Mutations in a minibinder against a Paracoccaceae heme-binding protein

The starting design was a helical minibinder of 93 residues that laid its third and fourth helices against a heme-binding protein from Paracoccaceae. All structures and changes in binding described here were predicted, and none was measured.

Target sequence: MVFKVFSSLSLEAAETICNVAIAFGRSQNFLPLTVVVLDSGGQIVVAKREDGCGIVRFDVAFAKAWGALGMGLPAKTLGVNLGQNPAFLNAIVAASGGRMAPNWGGVLILDDHDTVIGAVGISGDTGENDELCVLEGIAAAGLKPGTHKS

Starting binder sequence: SSFEEQVEELREISREIFRSGNYGELYELSRLMLRAHREGEISDELFDEFLIVFAEALAEFRPELDPRLVLRFIQEMARVYHEFMEDRARANQ

The predicted pose of the binder on its target:
Amino acid sequence: MVFKVFSSLSLEAAETICNVAIAFGRSQNFLPLTVVVLDSGGQIVVAKREDGCGIVRFDVAFAKAWGALGMGLPAKTLGVNLGQNPAFLNAIVAASGGRMAPNWGGVLILDDHDTVIGAVGISGDTGENDELCVLEGIAAAGLKPGTHKS
Amino acid sequence: SSFEEQVEELREISREIFRSGNYGELYELSRLMLRAHREGEISDELFDEFLIVFAEALAEFRPELDPRLVLRFIQEMARVYHEFMEDRARANQ
């Protein structure tokens, strides 16, 4: 019997997040998006790049998601919280290998018990519009976004 | 020892932890530093420098480390940073 490896976030949920995020962006006439969904271990479950999306968008979307997982905060909040210690912010971005983008559009995925089970990152339009797409996708999967009031 | 000597000691300890990839030693150093700060044995300024040199050491060794360990090290540093910030906020009330 082959041992079953734990999956913090199902493929089905990750596909729903990606597909709904992209569909929402199209309904709003946003620029083409790249969507990256990571599990709690920072591994890609699903990544999709819309036609016409610039190729750097994958690296940015990945960094939004991975950095959120690494710091336990939404990507937009990293700039606010760490902005008061820019030397540390610079050092930890370097430590991540550039996998930290403190911009809108990177959000933690929570289950019903408020456990972090993954993260979503989107790049393609403005950061604020990217985040709207993330939130629509997470909600459609029946999951909770990891938002934190400062 | 001088402030600069203390910072360099923390840098070398940090570099050895990441060279070995030993998460247990990271956890123990983190506990020690937080406790020492809470007890007034080290200043806010020295703790700030600890966070910086620790992150710089991780950046130095990151290419040689297991990516899963890098994520765990970042998560631990985030925890330490938040506890430090909470401790400072409480002291200022």
């Amino acid at each position: 019997m082959v041992f079953k490896v734990f999956s913090s976030l199902s493929l089905e949920a990750a596909e729903t997040i990606c597909n709904v995020a992209i569909a929402f962006g199209r309904s709003q006439n946003f620029l083409p998006l790249t969507v990256v969904v990571l599990d709690s271990g920072g591994q890609i479950v699903v990544a999709k790049r819309e036609d016409g999306c610039g190729i750097v968008r994958f690296d940015v979307a990945f960094a939004k998601a991975w950095g959120a997982l690494g710091m336990g905060l939404p990507a937009k909040t990293l700039g606010v919280n760490l902005g008061q210690n820019p030397a540390f912010l610079n050092a930890i971005v370097a430590a991540s290998g550039g996998r930290m983008a403190p911009n809108w559009g990177g959000v933690l995925i929570l289950d019903d018990h408020d456990t972090v089970i993954g993260a979503v990152g989107i790049s393609g339009d403005t950061g604020e519009n990217d985040e709207l797409c993330v939130l629509e996708g997470i909600a459609a999967a029946g999951l909770k976004p990891g938002t934190h009031k400062s | 020892s001088s402030f600069e000597e203390q910072v360099e000691e923390l840098r070398e300890i940090s570099r050895e932890i990441f060279r070995s990839g030993n998460y247990g030693e990271l956890y123990e150093l983190s506990r020690l530093m937080l406790r020492a700060h809470r007890e007034g044995e080290i200043s806010d300024e020295l703790f700030d420098e600890f966070l910086i040199v620790f992150a710089e050491a991780l950046a130095e060794f990151r290419p040689e480390l297991d990516p899963r360990l890098v994520l765990r090290f970042i998560q631990e540093m985030a925890r330490v940073y938040h506890e430090f910030m909470e401790d400072r906020a409480r002291a200022n009330q």

Binder helix 3 ran along the target helix bearing Ala87, Phe88, Ala91, Ala94 and Ala95. Binder helix 4 covered the neighbouring, largely nonpolar surface, from target Trp66, Leu69 and Gly70 across Ile92 to Asn81 and Leu82. All mutations were in the binder, and each step was built on and compared with the current lead.

Step 1. His82Phe/Met85Arg made the design more likely to bind, by the model. On binder helix 4, His82 had lacked a steady partner and Met85 had only grazed target Gln84. Phe82 now rested against target Leu73 and Asn81, while Arg85 hydrogen-bonded to that asparagine's backbone and side chain. Either or both may have helped anchor this end of the helix, and both were kept.

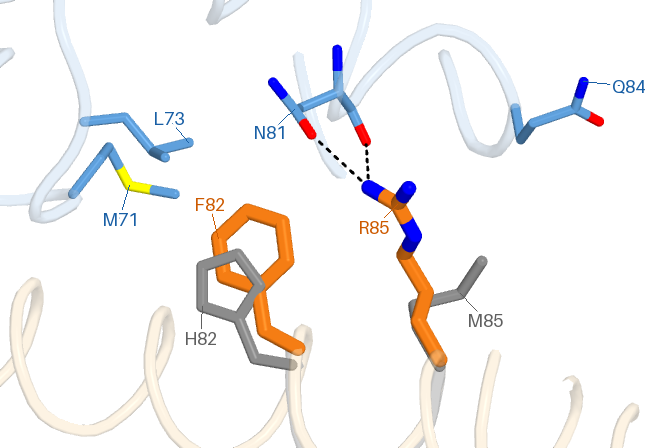
His82Phe/Met85Arg near target Met71, Leu73, Asn81 and Gln84, with old side chains gray, new ones orange and target residues blue. Throughout, dashed lines are the polar contacts of just the one model drawn; the text follows the consensus of the predictions, so the two can differ.

Step 2. With Asp48Asn/Met77Ile, the model again rated binding more likely, and both were carried forward. On helix 3, Asn48 preserved the hydrogen bond to target Asn85 while shedding a charge. On helix 4, Ile77 met target Phe88 and Ile92 just as methionine had, and binder Ala55 also reached Ile92. A less flexible hydrophobic side chain may have suited this patch, though neither mutation was tested alone.

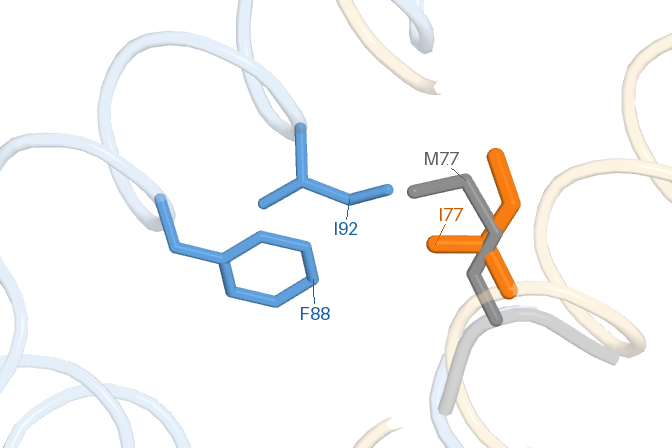
Met77Ile beside target Phe88 and Ile92.

Step 3. Arg62Phe/Val70Asn/Phe82Leu was far less likely to bind, by the model, and was dropped. Phe62 removed a positive charge near target Arg99 and lay against target Ser96, Gly97 and Arg99. However, polar Asn70 only skimmed target Trp66, where valine had packed, and Leu82 held target Leu73 but lost Met71 and Asn81. These losses along helix 4 may have outweighed any relief of repulsion.

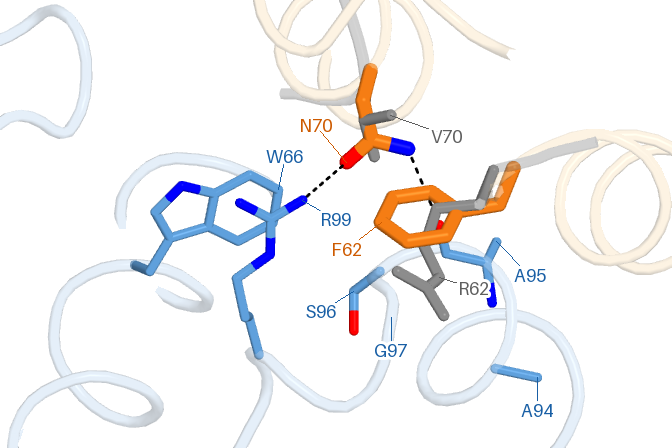
Arg62Phe/Val70Asn with target Trp66, Ser96, Gly97 and Arg99.

Step 4. Glu56Asp/Arg62Phe/Val70Ile also left predicted binding much less likely. Binder position 56 stayed at the fringe of target Ala91, Phe62 touched target Gly97 as arginine had, and Ile70 largely lost hold of target Trp66. This step and the previous one shared Phe62 and the loss of Val70, so either could have been responsible.

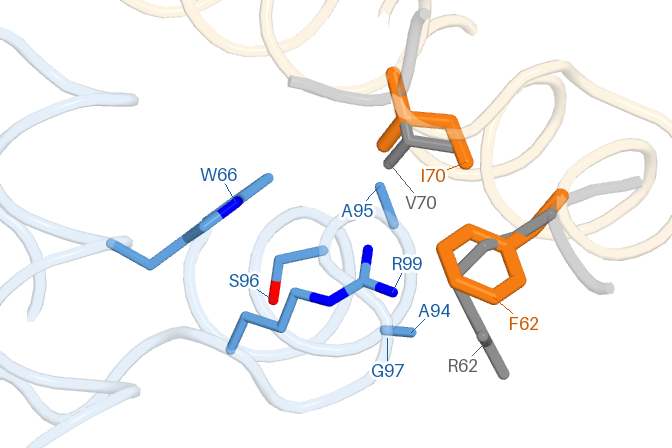
Arg62Phe/Val70Ile with target Trp66, Ala95, Gly97 and Arg99.

Step 5. The model judged Ala55Leu/Ile74Arg far less likely to bind and could not place the variant reliably. In the current lead, Ala55 fitted against target Ala91 and Ile92, and Ile74 sat among target Trp66, Gly70, Ile92, Ala95 and Ser96. Extra bulk at the first site, or a long charged side chain in the mostly nonpolar second, was probably hard to accommodate.

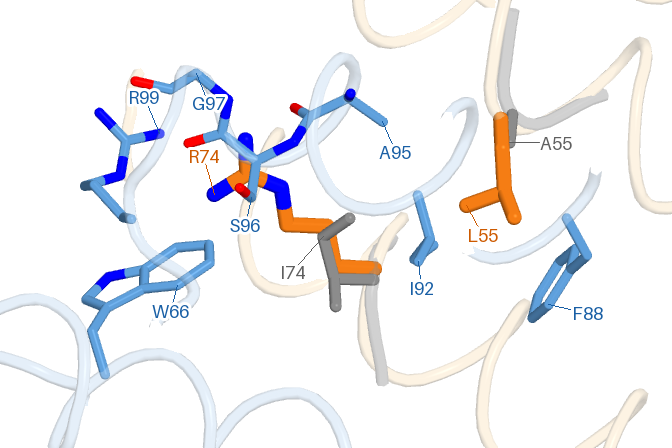
Ala55Leu/Ile74Arg laid onto the earlier design's pose, with target Trp66, Phe88, Ile92 and Ala95.

Step 6. Leu58Glu/Arg68Gln lowered the modelled likelihood of binding and was not kept. Arg68 had hardly reached target Gln43, whereas Gln68 hydrogen-bonded to the backbone of target Gly41. On helix 3, Glu58 took over leucine's contact with target Ala95. Setting a charged side chain against that methyl group may have cost more than the new contacts returned.

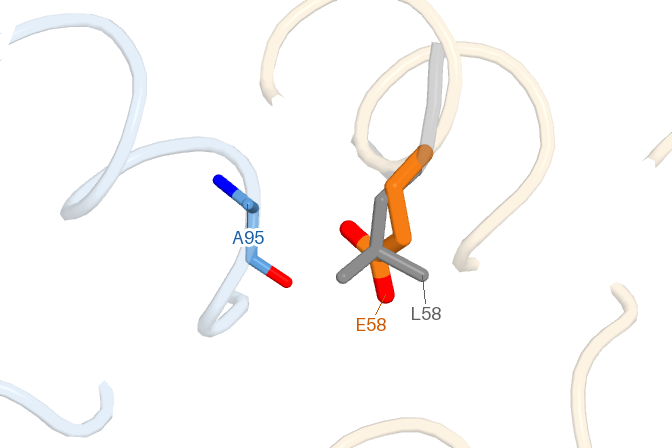
Leu58Glu beside target Ala95.

Step 7. Leu32Glu/Ile74Val/Gln93Asn was more likely to bind, by the model, and became the current lead. Binder positions 32, on helix 2, and 93, at the chain's end, had no stable target contact before or after. Val74 retained target Trp66, Gly70, Ile92 and Ala95 but no longer reached Ser96. The smaller side chain may have fitted more comfortably, although indirect effects of the other two mutations could not be excluded.

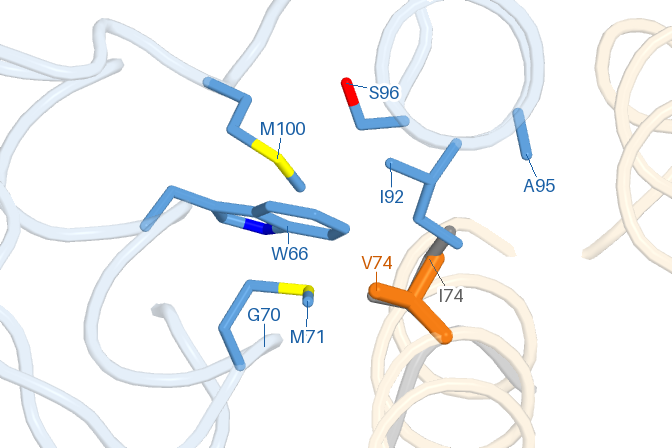
Ile74Val among target Trp66, Gly70, Ile92, Ala95 and Ser96.

Step 8. After Arg62His/Phe82His, predicted binding was far less likely, and no dependable bound arrangement emerged. Arg62 had rested on target Gly97, and Phe82 had covered target Met71, Leu73 and Asn81. The more polar histidine had found no steady partner at binder position 82 in the starting design, so losing the phenyl ring was a plausible contributor.

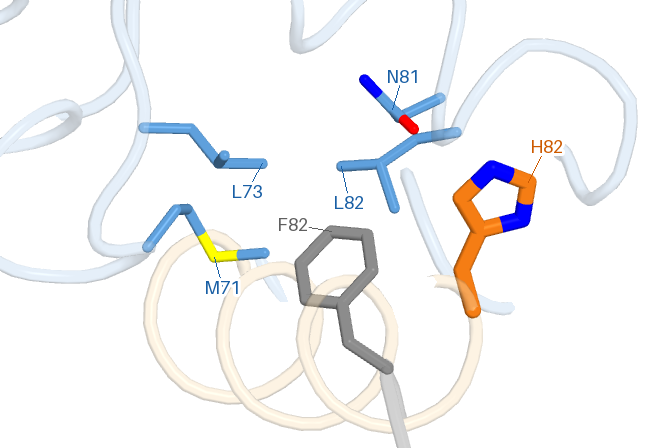
Phe82His laid onto the earlier design's pose, with target Met71, Leu73, Asn81 and Leu82.

Step 9. Ala59Asp/Leu71Val/Tyr81Glu sharply reduced the computed likelihood of binding. Asp59 put a charge where alanine had met target Ala94 and Ala95. The shorter Val71 kept target Trp66 but lost Gly41 and Leu69. Glu81 still touched target Leu82 and Phe88 but lacked tyrosine's hydrogen bond to the target Asn81 backbone. Binder Phe82 also came away from target Met71 and Leu73, suggesting wider loosening of helix 4.

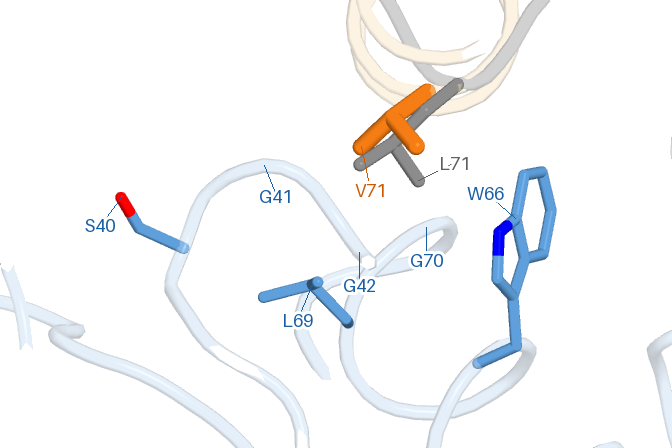
Leu71Val near target Gly41, Trp66 and Leu69.

Step 10. Leu51Tyr/Gln75Lys/Arg85Phe was much less likely to bind, by the model, and its placement was uncertain. Leu51 had leaned on target Phe88, Gln75 had hydrogen-bonded to the target Leu69 backbone, and Arg85 had done so to target Asn81. A phenyl group cannot replace arginine's hydrogen bonds, and tyrosine may have crowded its site, but the individual effects remained unknown.

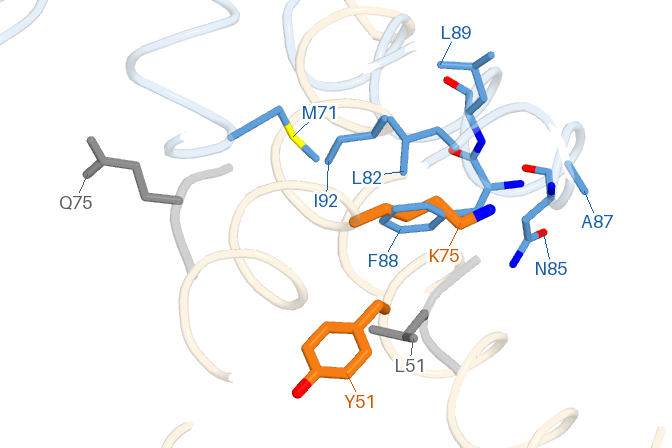
Leu51Tyr/Gln75Lys laid onto the earlier design's pose, with target Met71, Asn85 and Phe88.

Step 11. Ile52Val/Arg68Glu left the design about as likely to bind, by the model, and the current lead stayed. Val52 preserved isoleucine's packing against target Ala87 and Phe88. Arg68 had only brushed target Gly41 and Gln43, and Glu68 made no lasting contact. A slightly smaller hydrophobic residue and a peripheral charge reversal appeared tolerable together.

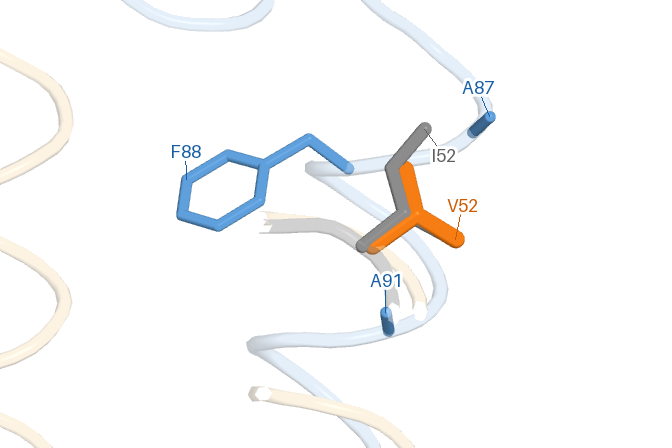
Ile52Val beside target Ala87, Phe88 and Ala91.

Step 12. With Ala55Ile/Ala59Leu/Val70Ile, the model found binding far less likely and gave no trustworthy complex. The two binder alanines had sat close against target Ala91, Ile92, Ala94 and Ala95, and Val70 against target Trp66. All three replacements were still hydrophobic but larger, which pointed to a lack of room.

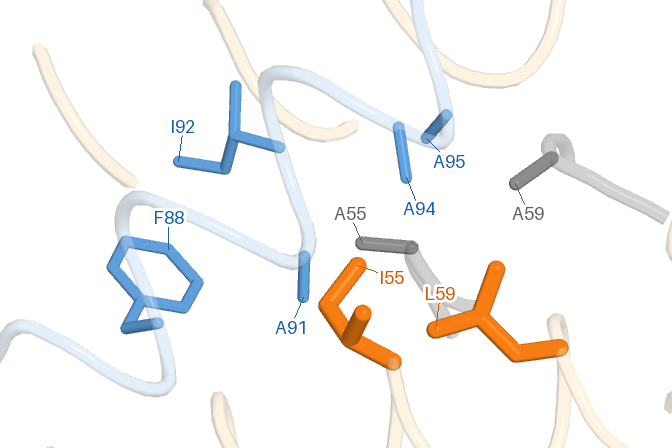
Ala55Ile/Ala59Leu with target Phe88, Ala91, Ile92, Ala94 and Ala95.

Step 13. Arg62Gln/Gln75Arg made binding less likely in the model. Gln62 removed the like charge near target Arg99 but only grazed target Gly97. Arg75 lost glutamine's hydrogen bond to the target Leu69 backbone, though its own backbone bonded to that of target Gly70. Binder Val74 also lost target Ala95, and binder Arg85 its bond to the target Asn81 backbone, suggesting that helix 4 sat less well.

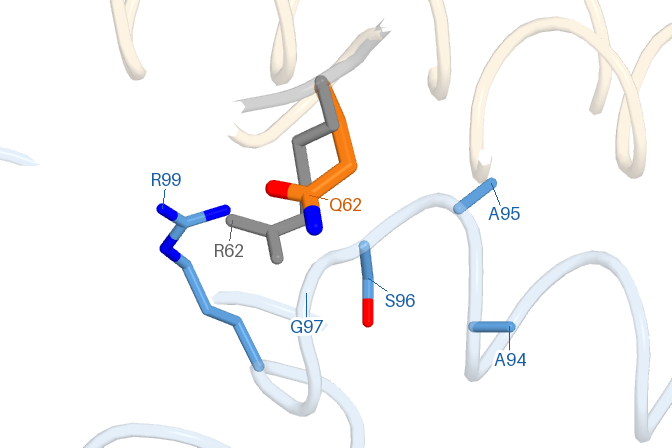
Arg62Gln near target Ala94, Ala95, Gly97 and Arg99.

Step 14. Ile52Asp/Ala59Pro was predicted to be far less likely to bind, with no reliable position on the target. Ile52 had covered target Ala87 and Phe88, and Ala59 had met target Ala94 and Ala95. Aspartate is costly to bury against nonpolar groups and proline tends to disrupt helices, so either could have unseated helix 3.

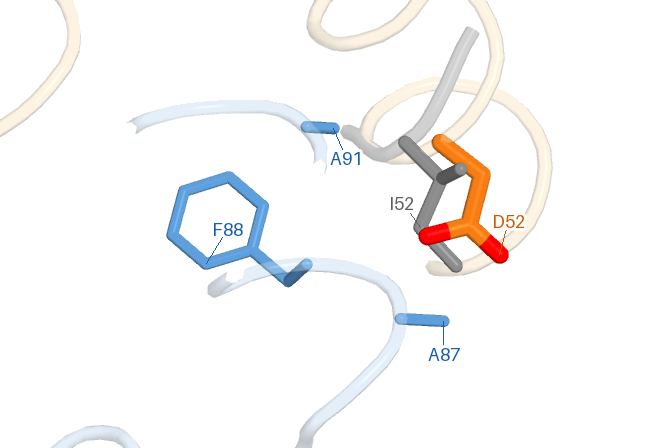
Ile52Asp laid onto the earlier design's pose, with target Ala87, Phe88 and Ala91.

Step 15. Glu56Arg/Leu58Gln gave a design less likely to bind, by the model. Arg56 settled against target Ala91, which glutamate had scarcely reached, but Gln58 gave up leucine's packing on target Ala95. Binder Ala59 also lost that alanine, and Arg62 left target Gly97, despite new contacts elsewhere. Together with step 6, this suggested that binder position 58 preferred a nonpolar side chain.

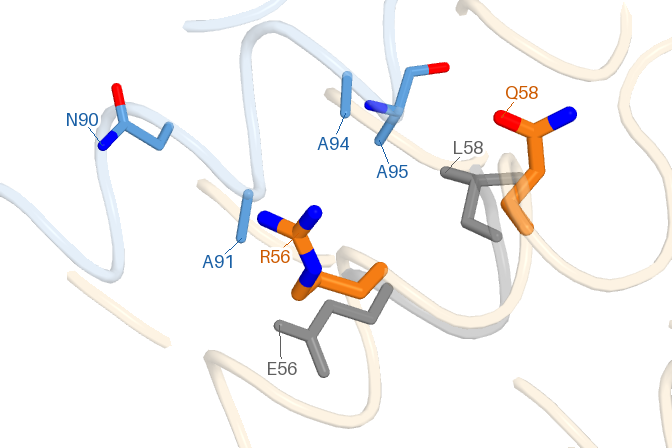
Glu56Arg/Leu58Gln with target Asn90, Ala91, Ala94 and Ala95.

Step 16. For Leu71His/Gln75Arg, the modelled likelihood of binding fell steeply. His71 touched target Trp66 and Gly70 but lost leucine's contacts with Gly41 and Leu69. Arg75 hydrogen-bonded to the target backbone at Gly70 instead of Leu69. Binder Val70 lost target Trp66 and Val74 lost target Gly70, so the more polar pair probably disturbed the packing around the tryptophan.

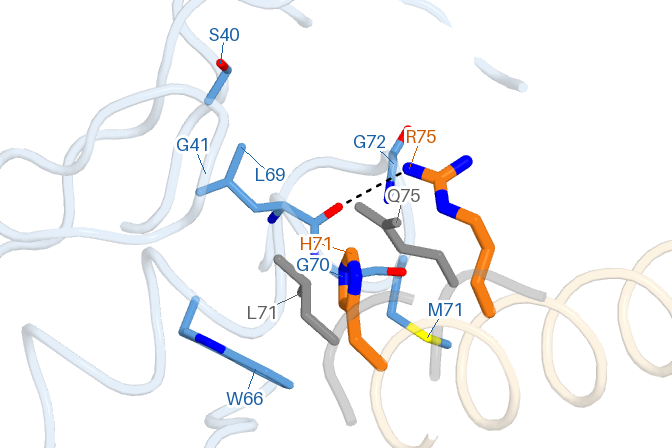
Leu71His/Gln75Arg near target Gly41, Trp66, Leu69 and Gly70.

Step 17. Val74Arg/Tyr81Lys/Arg85Asn was far less likely to bind according to the model, which could not settle on a complex. As in step 5, arginine replaced a hydrophobic residue facing target Trp66 and Ile92. Lys81 removed the ring that had met target Leu82 and Phe88, and Asn85 was perhaps too short to keep arginine's bonds to target Asn81.

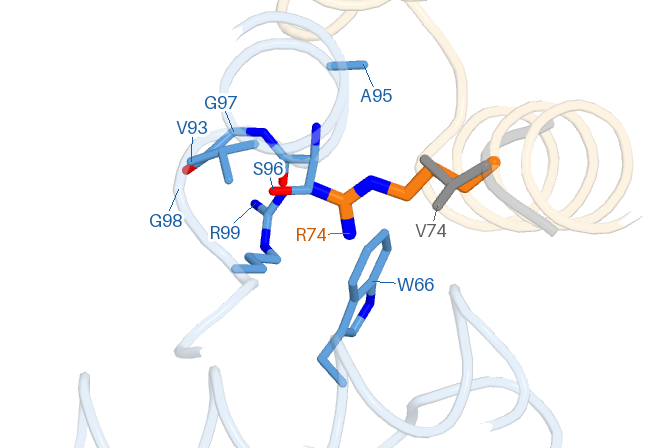
Val74Arg laid onto the earlier design's pose, with target Trp66, Ala95, Ser96 and Arg99.

Step 18. Phe3Leu/Ile52Gln/Val74Ile made predicted binding much less likely. Binder position 3, on helix 1, had no steady target contact either way, and Ile74 had the same partners as valine. Gln52 kept target Ala87 but lost Phe88, while binder Phe82 lost target Met71. Since earlier leads had carried Ile74, the polar Gln52 seemed the likelier cause, though it was not isolated.

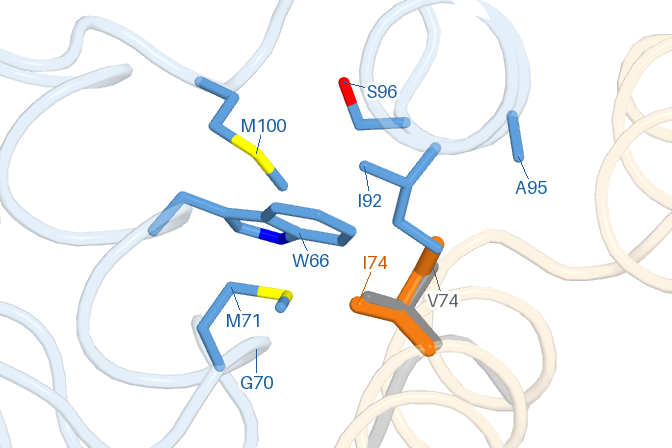
Val74Ile among target Trp66, Gly70, Met71, Ile92 and Ala95.

The best design was the lead from step 7, carrying Leu32Glu/Asp48Asn/Ile74Val/Met77Ile/His82Phe/Met85Arg/Gln93Asn. By the model, it was far more likely to bind than the starting design, and its interface was predicted with confidence.

Final binder sequence: SSFEEQVEELREISREIFRSGNYGELYELSREMLRAHREGEISDELFNEFLIVFAEALAEFRPELDPRLVLRFVQEIARVYFEFREDRARANN

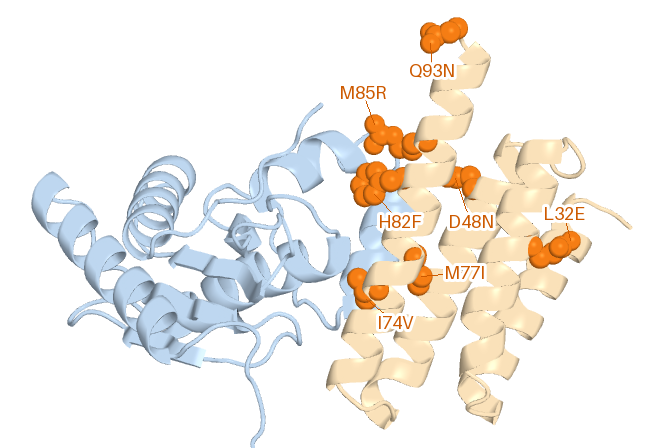
The whole final complex, with the target pale blue, the binder pale orange and side chains that differ from the start as orange spheres.

Because mutations always came in groups, the preferences of single positions remained inferences. On binder helix 3, the predictions favored small alanines at 55 and 59, close against the target's alanine-rich helix, flanked by hydrophobic Leu51, Leu58 and isoleucine or valine at 52. On helix 4, they favored Val70, Leu71 and Val74 around target Trp66, Ile77 and Tyr81 against target Phe88, and aromatic Phe82 over target Met71 and Leu73.

Polar groups were favored where they had hydrogen-bond partners: binder Asn48 with target Asn85, Gln75 with the target Leu69 backbone, and Tyr81 and Arg85 with target Asn81. Binder Arg62 appeared worth keeping despite nearby target Arg99, since every variant replacing it fared worse. The predictions went against designs that enlarged binder Ala55 or Ala59, replaced Gln75 with a positive residue, or put polar or charged side chains at binder positions 52, 58, 70, 71 or 74.